Mutating an antibody Fv against a Nonomuraea acyl carrier protein

The target is an acyl carrier protein from Nonomuraea: MDELTTAVRAAWEQSLNVSVGDDADFFRLGGDSMKAITICAKVEESCQVRPRLRVLFDNPRFDAYVNAVSEIVREKRP

The starting Fv is: VH: EVKLEESGGGLVQPGGSMKLSCAASGFMFQLLAYDWVRQSPEKGLEWVAEIEDKANNYAIHYAESVKGRFTVSRDDSKSSVYLQMNSLRAEDTGIYYCSGLAMFYWGQGTLVTVSA VL: QVVLTQSPGIMSASPGEKVTITCSASSSVKHVYWFQQKPGTSPKLWIYSTDILASGVPARFRGSGSGTSYSLTISRMEAEDAATYYCQQSVDGRATFGGGTKLEIK

Structure prediction before any mutation:
Amino acid sequence: MDELTTAVRAAWEQSLNVSVGDDADFFRLGGDSMKAITICAKVEESCQVRPRLRVLFDNPRFDAYVNAVSEIVREKRP
Amino acid sequence: EVKLEESGGGLVQPGGSMKLSCAASGFMFQLLAYDWVRQSPEKGLEWVAEIEDKANNYAIHYAESVKGRFTVSRDDSKSSVYLQMNSLRAEDTGIYYCSGLAMFYWGQGTLVTVSA
Amino acid sequence: QVVLTQSPGIMSASPGEKVTITCSASSSVKHVYWFQQKPGTSPKLWIYSTDILASGVPARFRGSGSGTSYSLTISRMEAEDAATYYCQQSVDGRATFGGGTKLEIK
Repeated sequence: MDELTTAVRAAWEQSLNVSVGDDADFFRLGGDSMKAITICAKVEESCQVRPRLRVLFDNPRFDAYVNAVSEIVREKRP
Repeated sequence: EVKLEESGGGLVQPGGSMKLSCAASGFMFQLLAYDWVRQSPEKGLEWVAEIEDKANNYAIHYAESVKGRFTVSRDDSKSSVYLQMNSLRAEDTGIYYCSGLAMFYWGQGTLVTVSA
Repeated sequence: QVVLTQSPGIMSASPGEKVTITCSASSSVKHVYWFQQKPGTSPKLWIYSTDILASGVPARFRGSGSGTSYSLTISRMEAEDAATYYCQQSVDGRATFGGGTKLEIK
């Protein structure tokens, strides 16, 4: 399991207060605008990039969100 | 929850200037990006500009139709977003909305009329 | 920039009819959002991420599509569904809207 997936899962689990599987859906798990903001802040803390909120809303399935964040992190590489 | 209220619209002559304000209430203002969207009978909804939060360096984007004439800004200490409009044209006439959180929240709009 | 073309521009439907509104993108996009607007009110987010209903939106609404072709469907038209619907996409903070579809009740 790569470090990015681990960090993003922790961000979701801490913000949503539930276990998060690969096929979990942010909205089905009770996600809302506040939790989305929190997740983005935790991702920034772990990954040094802060995804736009729309990235989460456009990729609400956990595995899809990890892939979207991975693309953003790759674009940031020095 | 975020609530948005636009103000500053009115009647202005072509070539004139006007500044719109958007007051937000809610504890997450500084963490959000904000958009200006306008509406006219001829064009429907038209995105105008976006300003990002501090974590994204307050990055700004404009629609081509307003670039060079409009300036968006924000003041996080006042929970406010602004749109300075210069060199106004008749086609800028419309209702101007402030919108936030990936357009989940919209204000009531303020009417701008550009007429000789 | 991505141009969104909605069809039809205006239509009428009787109560109980199936309604389909389309949104075509000039180039491939990842998702389309839909907004409902009634006269004298601000737009409301209706469907986001192509197929997710916003809070309070009746289950008779459905969004679908991918690439350049997207649609909003009402399985059974109701009088309260009469409104103008706009599709929207956004990439890197730059949004564009479709021209709108005015849906009227017969």

All structures and binding outcomes here are computational predictions, not assay results.

The first variant, H:D53P/L:Y33H/L:Y48E, is predicted to weaken binding (H: and L: mark the heavy and light chains, target residues have no prefix, and each chain is numbered sequentially). In the starting design, H:D53 forms a salt bridge with R50, L:Y33 lies against R54 and hydrogen bonds to D58, and framework residue L:Y48 rests on F27. The variant has no reliable pose, so its contacts are unknown.

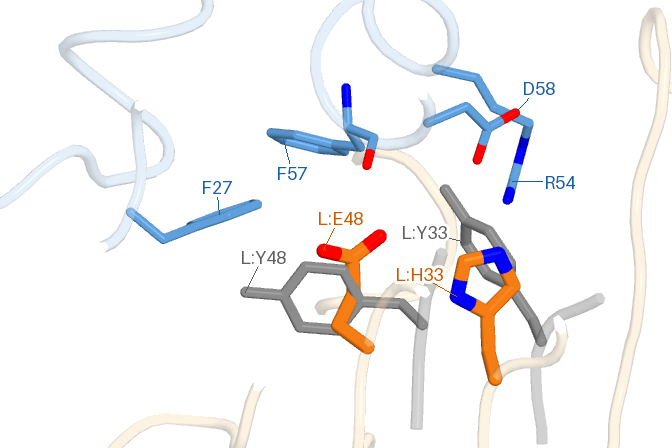
L:Y33H and L:Y48E, with old side chains gray, new ones orange, and target residues F27, R54, F57 and D58 blue. Each close-up shows one of several predicted models, with close polar atoms joined by dashes; the discussion ignores those that don't recur across predictions.

With H:M28F/H:N56E/L:Y48A, predicted binding is reduced. H:M28 in CDR-H1 normally meets the hydrophobic M34 and I37, while H:N56 only grazes R50. The new arrangement is uncertain, but alanine probably cannot cover F27 as tyrosine does.

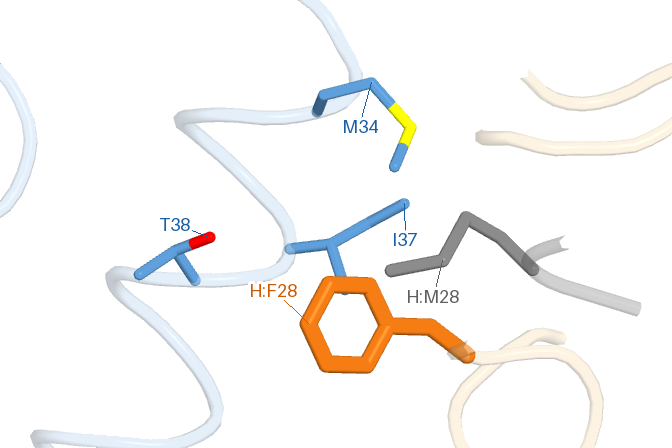
H:M28F with target residues M34, I37 and T38.

H:L31F/L:Y48W is inferior by the score. It enlarges the side chains against R50 and F27, respectively. Crowding is possible, though there is no dependable model to confirm it.

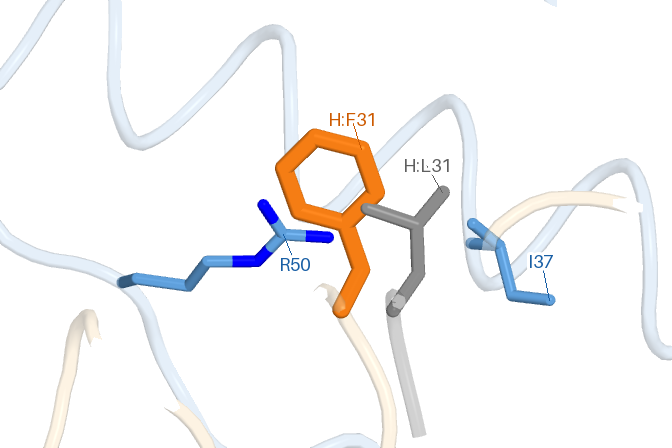
H:L31F with target residues I37 and R50.

H:L101E/L:Y33E/L:S90R is predicted to be damaging. Its placement is unresolved, but charge is a plausible cause. Glutamate replaces a CDR-H3 leucine nestled among S33, I37 and L53, another glutamate replaces the partner of acidic D58, and arginine replaces a serine beside basic R54.

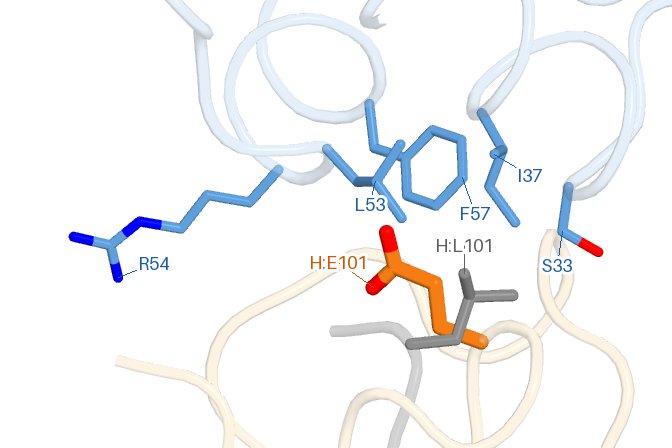
H:L101E with target residues S33, I37, L53, R54 and F57.

H:L31I/H:F104Y/L:Y48W is predicted to weaken binding. The original residues touch R50, F57 and F27, respectively. These mutations are fairly conservative, and without a trustworthy pose the loss goes unexplained.

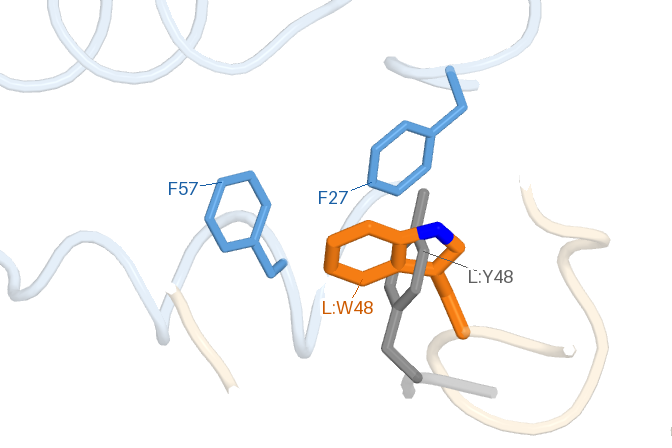
L:Y48W with target residues F27 and F57.

For H:F27I/L:Y33F/L:S49K, predicted binding is greatly reduced. H:F27 only brushes M34, whereas L:Y33 hydrogen bonds to D58 and L:S49 to the F57 backbone. No clear binding mode emerges, but losing both hydroxyls and introducing a long lysine may disrupt this polar patch.

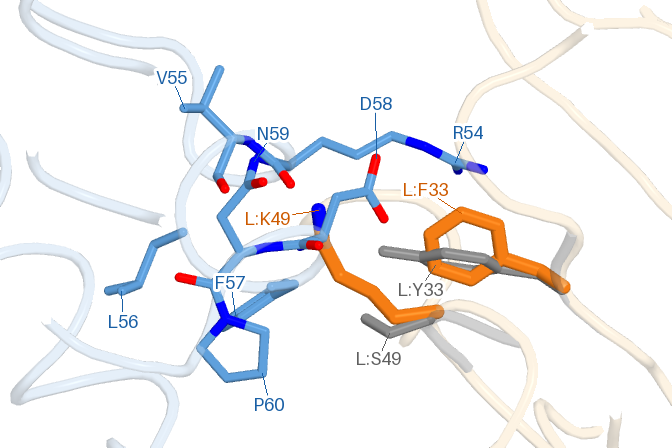
L:S49K and L:Y33F overlaid on the earlier design's pose, with target residues R54 through P60.

H:M28L/H:E50Q is inferior by the score. Leucine keeps the position facing M34 and I37 hydrophobic, but neutral glutamine cannot reproduce the salt bridge from H:E50 to R52. That may be the cost, although the variant cannot be placed reliably.

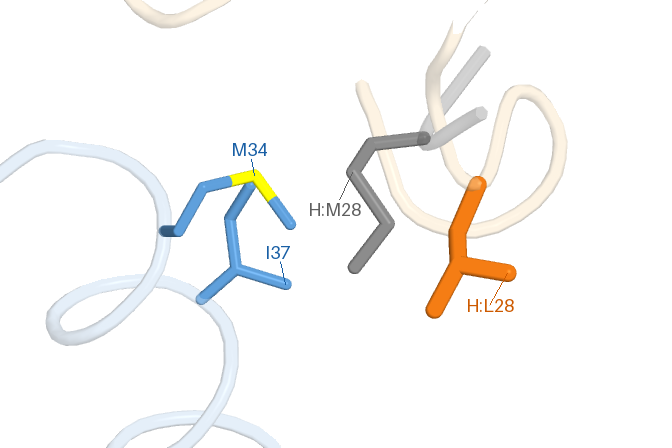
H:M28L with target residues M34 and I37.

H:M28L/L:Y33F/L:D92R is predicted to be damaging, so the starting design remains the current lead. The geometry is again uncertain. Likely liabilities are the missing hydroxyl for D58 and a positive charge where L:D92 skirted R52.

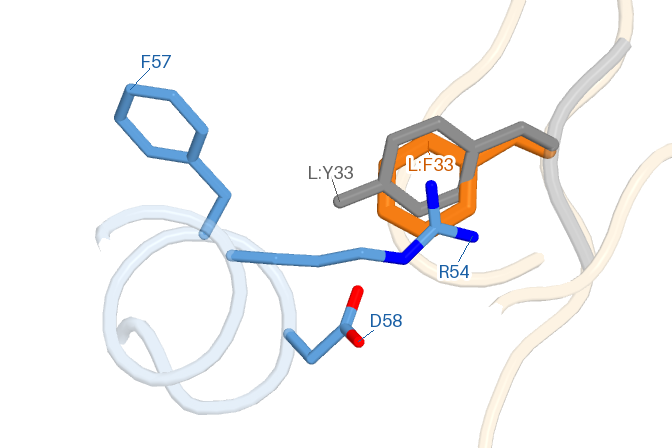
L:Y33F overlaid on the earlier design's pose, with target residues R54, F57 and D58.

H:L31F/H:N56H/L:S90H is predicted to strengthen binding and becomes the current lead. In CDR-H2, H:H56 turns a marginal contact into a hydrogen bond to the R50 backbone and packing against R50 and R52. Histidine suits this spot, being both flat and polar. H:F31 stays on R50 and L:H90 on R54, while the H:D53 salt bridge and the contacts of L:Y33 and L:Q88 with R54 disappear. H:H56 shows the clearest gain in contacts, but its contribution is not isolated.

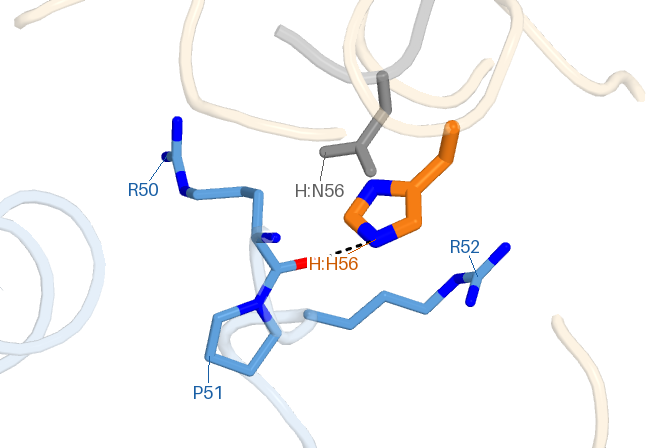
H:N56H with target residues R50, P51 and R52.

Adding H:A55K/H:L101F/L:Y33F reduces predicted binding. H:K55 keeps R50 and gains a salt bridge to E44, H:F101 trades I37 for A36 and F57, and H:Y105 reaches S33. L:F33 leans on F57 but cannot hydrogen bond to D58, a loss that may outweigh those gains.

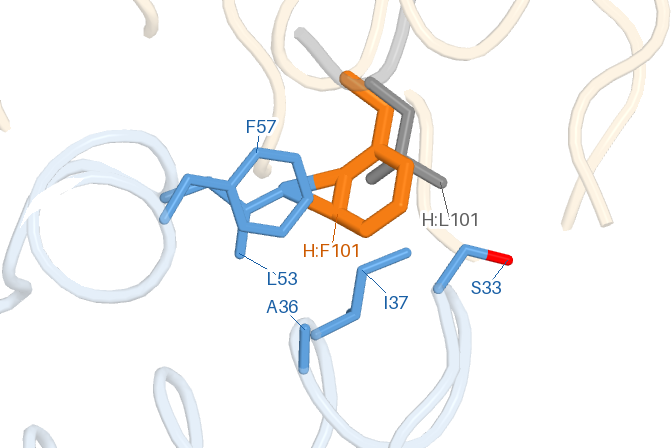
H:L101F with target residues S33, A36, I37, L53 and F57.

H:G26V/H:L32K/L:Y48W is far inferior by the score. No credible pose is available. Lysine puts a charge where leucine covered the nonpolar I37, valine may strain the loop where glycine skimmed M34, and tryptophan adds bulk by F27.

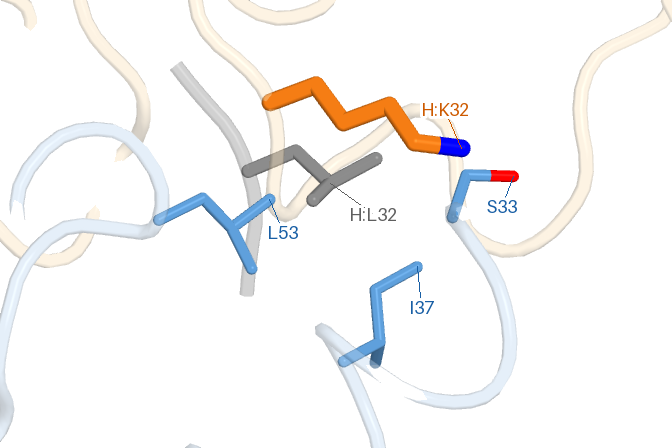
H:L32K with target residues S33, I37 and L53.

H:M28L/L:A95Y leaves predicted binding essentially unchanged and is not kept. H:L28 touches M34 and I37, where the current lead's methionine reaches only I37. L:Y95 just grazes R54, whereas alanine had no stable contact, and H:Y105 picks up S33. These additions bring no clear net benefit.

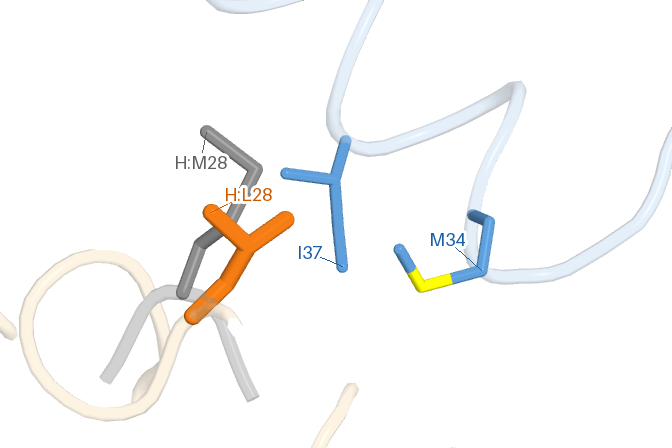
H:M28L with target residues M34 and I37.

H:F31Y/L:Y48W is predicted to weaken binding. H:Y31 adds a backbone hydrogen bond with R50, and L:W48 extends from F27 onto F57. However, H:F104 loses F57, suggesting that the larger ring displaces an existing contact.

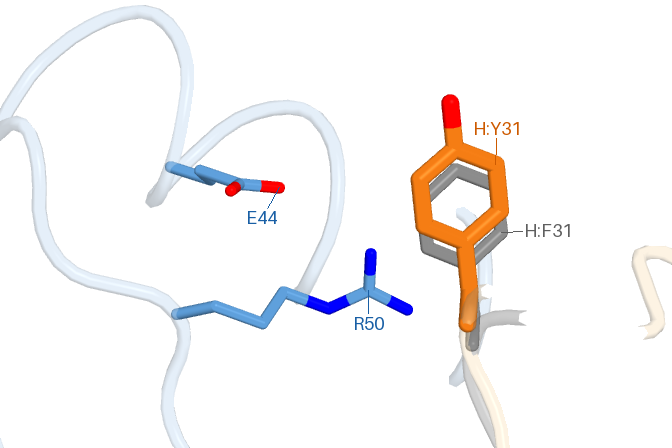
H:F31Y with target residues E44 and R50.

H:L101N/L:H90G/L:G93A is predicted to be damaging. The polar asparagine gives up leucine's packing on S33, I37 and L53 for glancing contacts, glycine hardly reaches R54, and L:A93, like its predecessor, makes no lasting contact. L:Y33 and L:Q88 regain R54, apparently without making up for the lost packing.

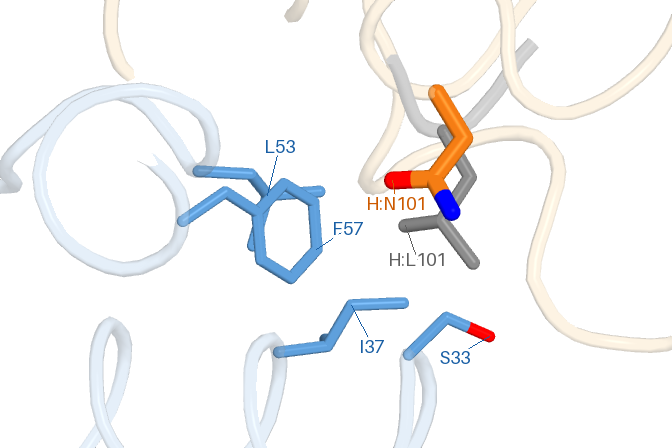
H:L101N with target residues S33, I37, L53 and F57.

With H:L101F/L:I52Y, predicted binding is greatly improved, and both mutations join the current lead. H:F101 keeps S33 and L53, releases I37, and spreads onto F27, D32, A36 and F57, as though the ring fills this partly hydrophobic surface more fully. In CDR-L2, L:Y52 leaves F27 for D25 and P60. H:Y105 gains S33, and L:Y33 packs against F57 and bonds to its backbone, while L:S49 loses its bond there and H:F31 leaves R50. H:L101F also appeared in an inferior variant, so the gain may depend on L:Y52 or on retaining L:Y33 or H:A55.

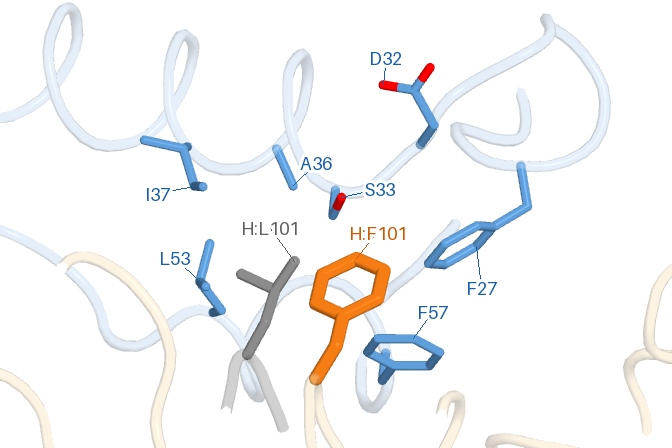
H:L101F with target residues F27, D32, S33, A36, I37, L53 and F57.

H:Y34M/H:A102V/H:M103F is predicted to weaken binding sharply. H:V102 adds L53 to alanine's contacts with R54 and F57, while H:M34 stays off the target and H:F103 remains marginal at R54. Elsewhere, H:M28 gains M34, H:L32 gains L53 and H:E50 pairs with R54, but L:H90 loses a hydrogen bond to D58. The contacts do not explain so large a drop; disturbed packing inside the Fv is one possibility.

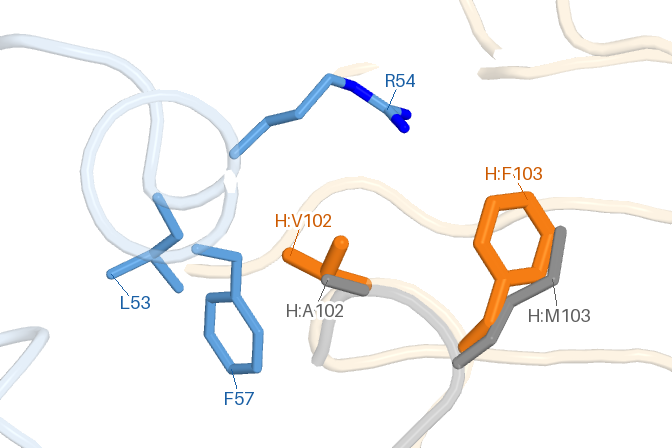
H:A102V and H:M103F with target residues L53, R54 and F57.

L:V32M/L:A95Y is superior by the score and is kept. Where alanine made no stable contact, L:Y95 in CDR-L3 lies against R54 and hydrogen bonds to it, while L:H90 gives up its own bond to that arginine. H:M28 also regains M34. L:A95Y was part of a neutral variant earlier, so the intervening mutations may matter, as may L:M32, although it does not engage the target.

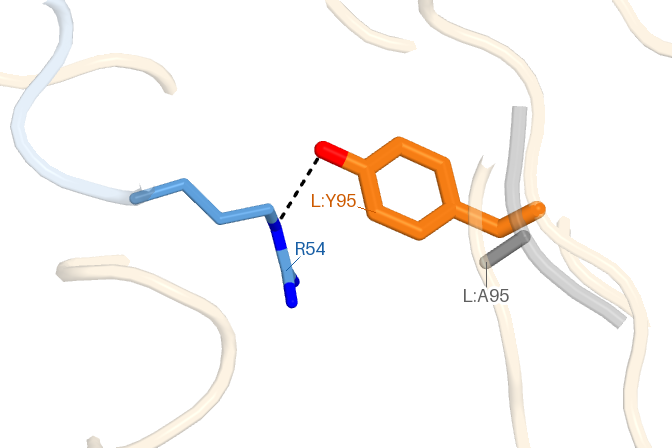
L:A95Y with target residue R54.

The best design overall carries H:L31F/H:N56H/H:L101F/L:V32M/L:I52Y/L:S90H/L:A95Y. Its predicted binding is greatly improved over the start, and its interface is modelled with confidence.

Its sequence is: VH: EVKLEESGGGLVQPGGSMKLSCAASGFMFQFLAYDWVRQSPEKGLEWVAEIEDKAHNYAIHYAESVKGRFTVSRDDSKSSVYLQMNSLRAEDTGIYYCSGFAMFYWGQGTLVTVSA VL: QVVLTQSPGIMSASPGEKVTITCSASSSVKHMYWFQQKPGTSPKLWIYSTDYLASGVPARFRGSGSGTSYSLTISRMEAEDAATYYCQQHVDGRYTFGGGTKLEIK

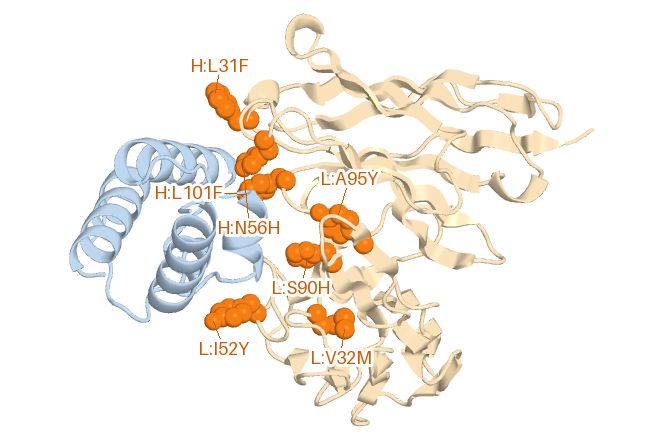
The final complex, with the target pale blue, the binder pale orange, and side chains that differ from the start as orange spheres.

For this target, the predictions favor aromatic packing around F57, bordered by hydrogen bonds. That means phenylalanine at H:101 across S33, A36, L53 and F57, a small alanine beside it at H:102, and tyrosines at L:48 for F27, F57 and P60 and at L:52 for D25 and P60. Nonpolar side chains at H:28, H:31 and H:32 cover I37.

At the charged residues, they favor mostly rings that can also hydrogen bond: L:Y33 and L:H90 for D58, L:Y95 for R54, and H:H56 for the R50 backbone, with acidic H:E52 pairing with R52. L:H31 and L:S49 hold the D58 backbone.

They argue against replacing L:Y33 or L:Y48, even with other aromatics, and against polar or charged residues at H:101 or H:32, like charges near R52, R54 or D58, and extra bulk at H:102 and H:103. Every variant combines mutations, so each of these preferences is an inference.